# Reshaping a minibinder against a class B sortase

The surface this binder covers on its target, a class B sortase, combines a long loop, a pair of tyrosines in a helix and an arginine on a strand. An 80-residue minibinder lies across it, using mainly its third and fourth helices.

Target sequence: MSTPDEPEYYLRRAFDKTSSQSRTPFVGAGSTIDSDLFIVYGHNMKNNTMFGTLDDYASKAFWEETPPLLFTTTTEYREYEIFAALKTRILYQDEPGYRWYYQAGDLTEKAFNELVSYLSENALYDTGITPSYGEQITILSTCSYQEDNGRFLIAARRIHTDTE

Starting binder: SEEEEEFLAELESSETKEEVKAVMEKAMDFLGFSDEDKEITIETLEHQINNLEDDISEDEALAVMKERAKNFIKIVFAFQ

In silico complex, binder last:
Amino acid sequence: MSTPDEPEYYLRRAFDKTSSQSRTPFVGAGSTIDSDLFIVYGHNMKNNTMFGTLDDYASKAFWEETPPLLFTTTTEYREYEIFAALKTRILYQDEPGYRWYYQAGDLTEKAFNELVSYLSENALYDTGITPSYGEQITILSTCSYQEDNGRFLIAARRIHTDTE
Amino acid sequence: SEEEEEFLAELESSETKEEVKAVMEKAMDFLGFSDEDKEITIETLEHQINNLEDDISEDEALAVMKERAKNFIKIVFAFQ
Repeated sequence: MSTPDEPEYYLRRAFDKTSSQSRTPFVGAGSTIDSDLFIVYGHNMKNNTMFGTLDDYASKAFWEETPPLLFTTTTEYREYEIFAALKTRILYQDEPGYRWYYQAGDLTEKAFNELVSYLSENALYDTGITPSYGEQITILSTCSYQEDNGRFLIAARRIHTDTE
Repeated sequence: SEEEEEFLAELESSETKEEVKAVMEKAMDFLGFSDEDKEITIETLEHQINNLEDDISEDEALAVMKERAKNFIKIVFAFQ
């Protein structure tokens, strides 16, 4: 069995790094890890162990104490600074509303601004950080959270890359 | 894997949006995705492709859809 080129276990601050045979998080369709926005979804929903710490970010004090997210690929070591933590939902098909998950991929300035406004306006607290168009964003989403297709999100902007 | 290669080949031979979606659903079923995760995936891709059709031809949009679906399949199999 070949080794994955882009293993998710390198997203250290957001995921348990242990060598588990359980299902791993996945990157949403329509994007790659080099897109303007990529979204990482939790997997293994029975016990929520892969994303058991994401909702700790509901506390501003926890966020203030946590270093940047680390994301490691075969060629890069990236750092992402969290700028929003929020509760949201996956909407029913005919339900009106903004669908943050549709935005995965490369973004126009208009779409970028709509996304950042949505994330900031719905954030549980003010981080004082607002990404500028041109900065890469990642969103980490729990699997089903609470009732009614709920999700806990943390959104982060890329601030540093060490290339190997 | 042999299964990944079979899904990619089926995807390459797809000629409609519906065929592309069906291959993606088969691959996600093979990998044990929940119904919600399959729905998010398909709806997101379809929405993005429908938006491109305002700016590019249907044939070009289908080609983009197939490319994004191939990338998705490769990524999710790599994480296994």

Every structure here is predicted, and each verdict on binding is computed from those structures rather than measured. All replacements are in the binder. Each design is built from and compared with the incumbent, the best design so far.

## Threonine 44 to tyrosine, glutamine 48 to phenylalanine

In helix 3, Thr44 hydrogen-bonds to the backbone of target Tyr101 and rests against Tyr102. Binder Gln48 bonds to the backbone of target Tyr102 and Ala104. If we make both aromatic, do we lose predicted affinity?

Result: Yes, it falls sharply, and the binder cannot be reliably placed. The rings may crowd the site or forfeit useful hydrogen bonds.

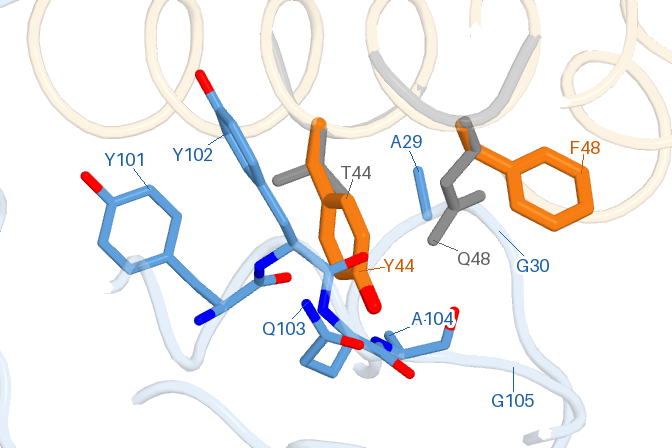
Threonine 44 to tyrosine and glutamine 48 to phenylalanine, overlaid on the earlier pose near target Tyr101, Tyr102 and Ala104, with old side chains gray, new ones orange and target residues blue. Dashes in these pictures mark polar contacts in a single prediction; the description keeps to bonds found in a majority of the models.

## Glutamine 48 to valine, phenylalanine 72 to valine

Gln48 bonds to the target backbone, while Phe72, in helix 4, leans on target Ala29. Do valines here hurt or help predicted binding?

Result: They hurt badly, leaving no trustworthy pose. Shortening both side chains may remove too much contact at once.

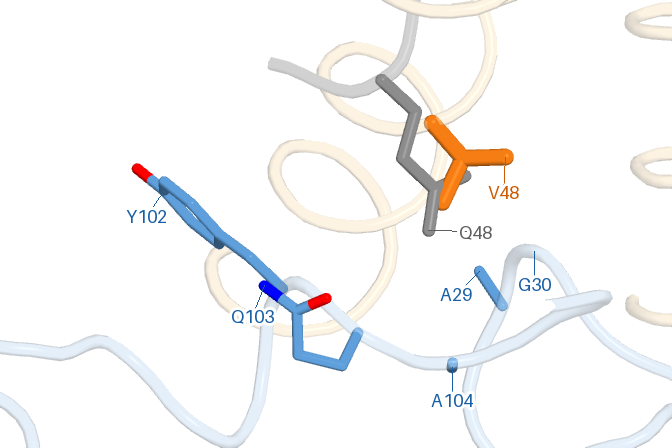
Glutamine 48 to valine, near target Tyr102 and Ala104.

## Threonine 44 to isoleucine, phenylalanine 79 to leucine

Thr44 meets the target's tyrosine pair. Phe79, late in helix 4, touches target Pro7, Glu8, Pro25 and Phe26. May I ask whether these replacements are bad news for predicted binding?

Result: Yes, very bad news, with no dependable complex. The loss of a hydroxyl and the loss of a ring cannot be separated here.

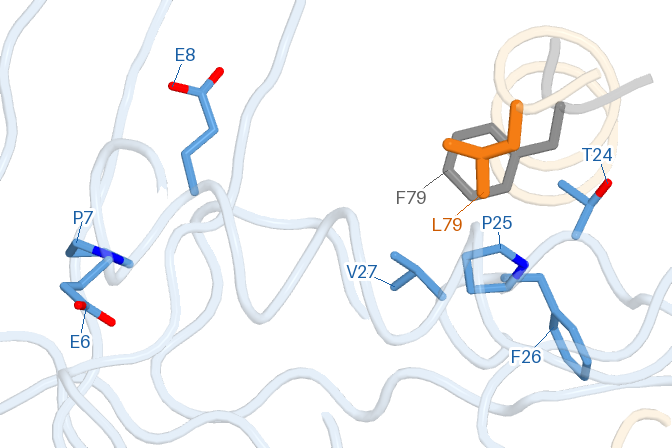
Phenylalanine 79 to leucine, near target Pro7, Pro25 and Phe26.

## Glutamine 48 to asparagine, phenylalanine 79 to lysine

Consider shortening the amide that reaches target Tyr102 and Ala104, and putting a charge where Phe79 meets target Pro25 and Phe26. Does this raise, lower or preserve predicted binding?

Result: It lowers it greatly, and the pose is uncertain. Lysine may suit those nonpolar neighbours poorly, though asparagine could also be responsible.

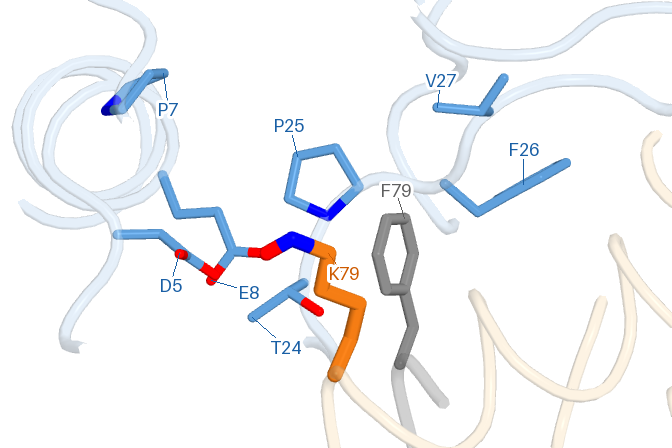
Phenylalanine 79 to lysine, near target Pro25 and Phe26.

## Glutamate 43 to aspartate

Glu43, in helix 3, lies against target Tyr102. If we shorten it by one carbon, do we lose predicted affinity?

Result: No, we gain a great deal, and this design becomes the incumbent. Asp43 keeps the contact and adds a hydrogen bond to Tyr102, probably because the shorter chain positions its carboxylate better. Binder Ile75 also picks up target Thr32.

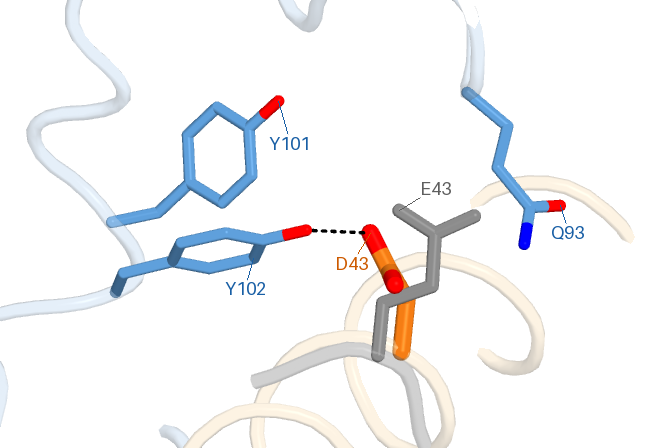
Glutamate 43 to aspartate, near target Tyr101 and Tyr102.

## Histidine 47 to methionine, alanine 78 to tyrosine

His47, in helix 3, touches target Tyr102, and Ala78, in helix 4, touches target Glu8. Do these replacements hurt or help predicted binding?

Result: They hurt severely, and no reliable pose emerges. Position 47 may prefer a ring, or position 78 may lack room for one.

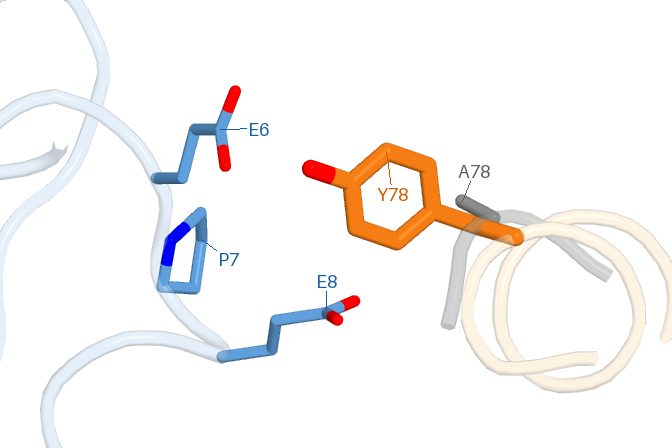
Alanine 78 to tyrosine, near target Pro7 and Glu8.

## Histidine 47 to tyrosine, valine 76 to asparagine

His47 sits against target Tyr102, while Val76, in helix 4, only grazes target Phe26 and Val27. Would this pair be bad news for predicted binding?

Result: No, it is good news, and both enter the incumbent. Tyr47 still meets Tyr102. Asn76 settles against Phe26 and hydrogen-bonds to the backbone of Val27, and binder Phe79 gains target Leu11. The new bond is a plausible cause, but neither replacement is tested alone.

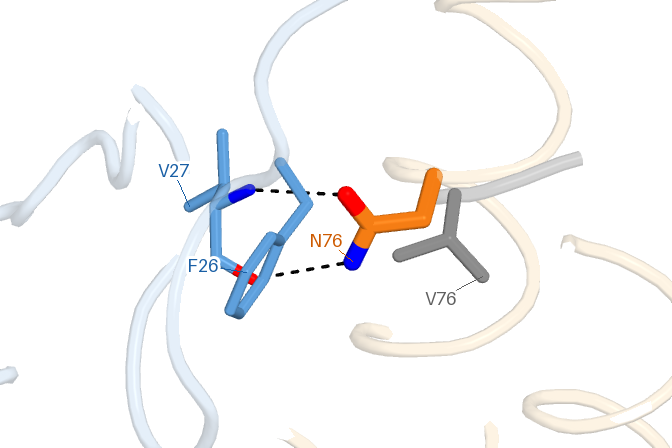
Valine 76 to asparagine, near target Phe26 and Val27.

## Glutamine 48 to lysine

Consider a positive charge in place of the amide that bonds to target Tyr102 and Ala104. Does predicted binding rise, fall or hold?

Result: It falls steeply. Lys48 makes the same backbone bonds, and binder Gln80 adds one to target Thr24, so the contacts do not explain the loss.

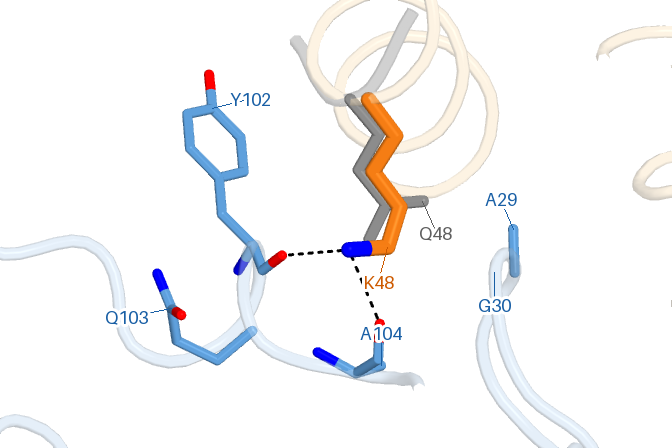
Glutamine 48 to lysine, near target Tyr102 and Ala104.

## Phenylalanine 79 to leucine

Phe79 now touches target Leu11, Pro25 and Val27. If we make this replacement alone, do we lose predicted affinity?

Result: No, it is roughly kept, and the incumbent stays. Leu79 rests on target Phe26 instead, so a smaller hydrophobic group seems sufficient. This casts suspicion on Ile44 in the earlier pairing, although the binder has since changed.

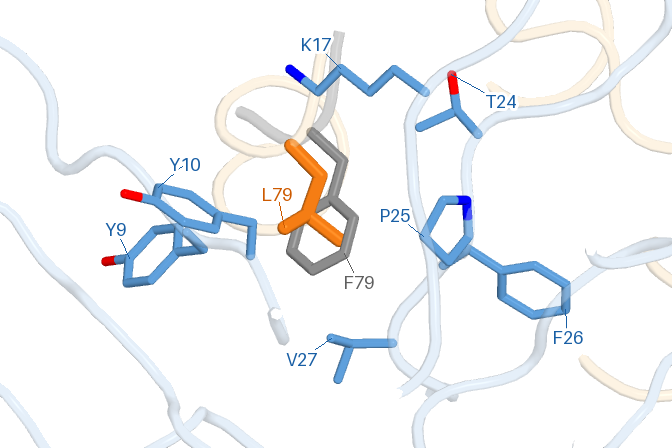
Phenylalanine 79 to leucine, near target Pro25, Phe26 and Val27.

## Isoleucine 40 to leucine, glutamine 48 to isoleucine

Ile40, in helix 3, nestles among target Tyr41, Ile90 and Tyr101, and Gln48 holds its backbone bonds. Do these replacements hurt or help predicted binding?

Result: Neither, so the incumbent stands. Leu40 keeps the same partners. Ile48 gives up the bonds and merely brushes target Ala29 and Gly30, while binder Thr44 loses target Tyr102. Either those bonds are dispensable or leucine offsets their loss.

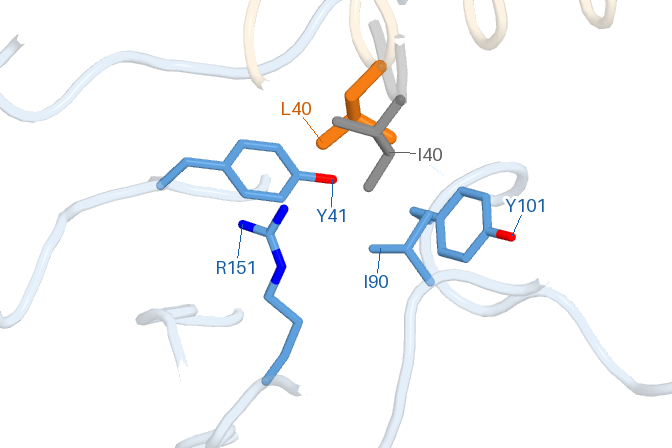
Isoleucine 40 to leucine, near target Tyr41, Ile90 and Tyr101.

## Threonine 44 to tryptophan, isoleucine 75 to tyrosine

Thr44 touches target Tyr102, and Ile75, in helix 4, meets target Glu8, Val27 and Thr32. Is enlarging both bad news for predicted binding?

Result: Yes, very much so, and the binder finds no convincing placement. One or both rings are probably too bulky.

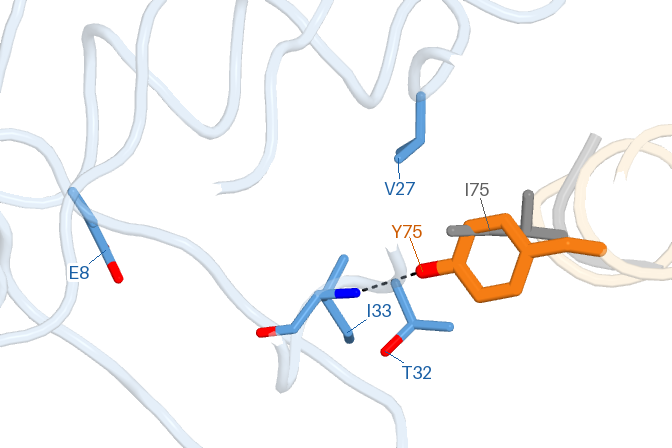
Isoleucine 75 to tyrosine, near target Glu8, Val27 and Thr32.

## Threonine 41 to asparagine, threonine 44 to methionine

Consider these two helix 3 positions, where Thr41 skims target Phe26 and Ala29 and Thr44 touches target Tyr102. Is predicted binding raised, lowered or preserved?

Result: It is about preserved, and the incumbent remains. Asn41 bonds to the backbone of Ala29, and Met44 reaches target Ala29, Gly30, Tyr102 and Ala104. The pose shifts, bringing binder Gln48 to target Gly30 but pulling binder Ile40 from its hydrophobic partners. Gains and losses appear to cancel.

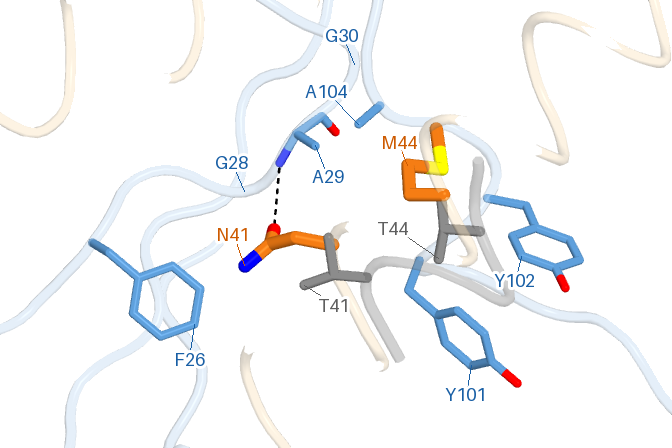
Threonine 41 to asparagine and threonine 44 to methionine, near target Ala29, Gly30 and Tyr102.

## Phenylalanine 72 to glutamine

Phe72 covers target Gly28 and Ala29. If we swap its ring for an amide, do we lose predicted affinity?

Result: Yes, it falls. Gln72 bonds to the backbone of target Val27 and Ala29, and both it and binder Thr44 touch Ala29. These contacts apparently cannot replace a broad ring lying over small residues.

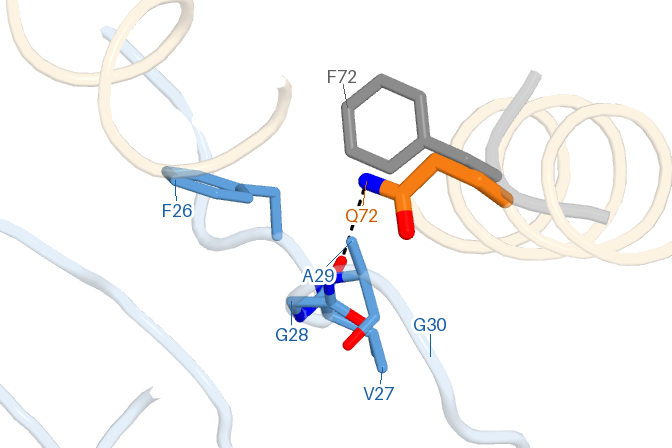
Phenylalanine 72 to glutamine, near target Val27, Gly28 and Ala29.

## Asparagine 71 to threonine

Asn71, in helix 4, rests against target Thr32. Does threonine hurt or help predicted binding?

Result: Neither, and the incumbent is retained. Thr71 makes only glancing contact with target Ser31 and Thr32, and binder Phe79 loses target Leu11. These contacts probably contribute little.

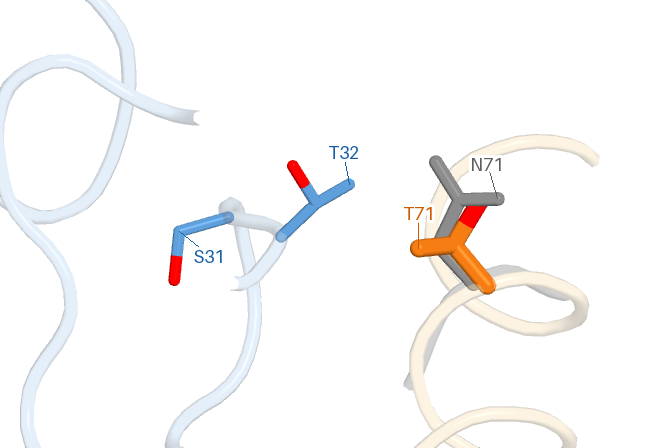
Asparagine 71 to threonine, near target Ser31 and Thr32.

## Isoleucine 40 to leucine, phenylalanine 79 to leucine

Ile40 sits among target Tyr41, Ile90 and Tyr101, and Phe79 meets target Leu11, Pro25 and Val27. Are leucines at both positions bad news for predicted binding?

Result: No, they are good news, and both are kept. Leu40 holds the same partners, Leu79 moves to target Phe26, and binder Asp37 regains a salt bridge to target Arg151 seen in the starting design. Since Leu79 alone changes little, Leu40 probably seats helix 3 better, by itself or in concert with Leu79.

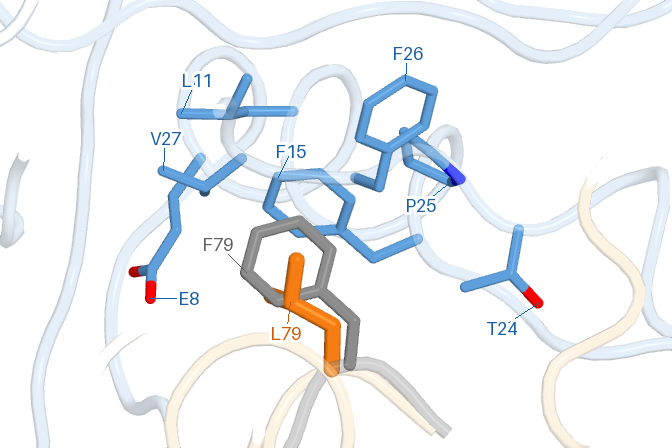
Phenylalanine 79 to leucine, near target Leu11, Pro25 and Phe26.

## What this target wants from a binder

That last design is the best overall. It carries Leu40, Asp43, Tyr47, Asn76 and Leu79, has a confidently modelled interface, and is predicted to bind far better than the start.

Final binder: SEEEEEFLAELESSETKEEVKAVMEKAMDFLGFSDEDKELTIDTLEYQINNLEDDISEDEALAVMKERAKNFIKINFALQ

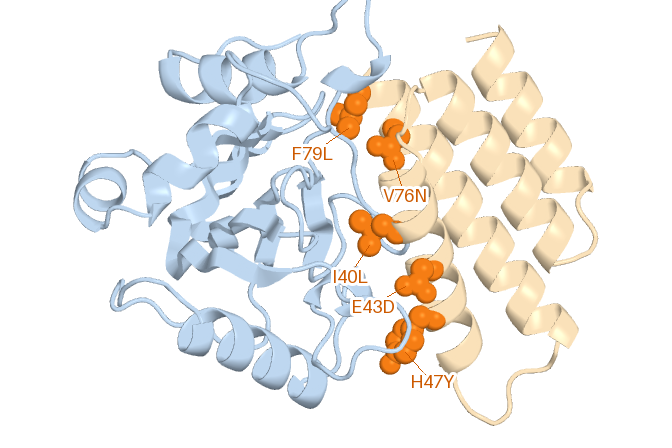
The whole final complex, with the target pale blue, the binder pale orange and side chains that differ from the start as orange spheres.

Along helix 3, the predictions favor leucine at 40 against target Tyr41, Ile90 and Tyr101. They favor surrounding target Tyr102 with a short, hydrogen-bonding acid at 43, threonine at 44, tyrosine at 47 and glutamine at 48. Binder Glu36 and Asp37 pair with target Arg151, and binder Phe33 meets target Phe26 and His43, though these three binder positions are never varied.

Along helix 4, the predictions favor matching the target's loop: an aromatic ring at 72 over Gly28 and Ala29, isoleucine at 75 against Val27, an amide at 76 for the Val27 backbone, and a hydrophobic side chain at 79 beside Phe26. Position 71 seems more forgiving.

The clearest things to avoid are lysine at 48 and glutamine at 72, each predicted to weaken binding on its own. Large rings at 44, 48, 75 or 78 and lysine at 79 are also suspect, but the evidence against them comes only from paired replacements.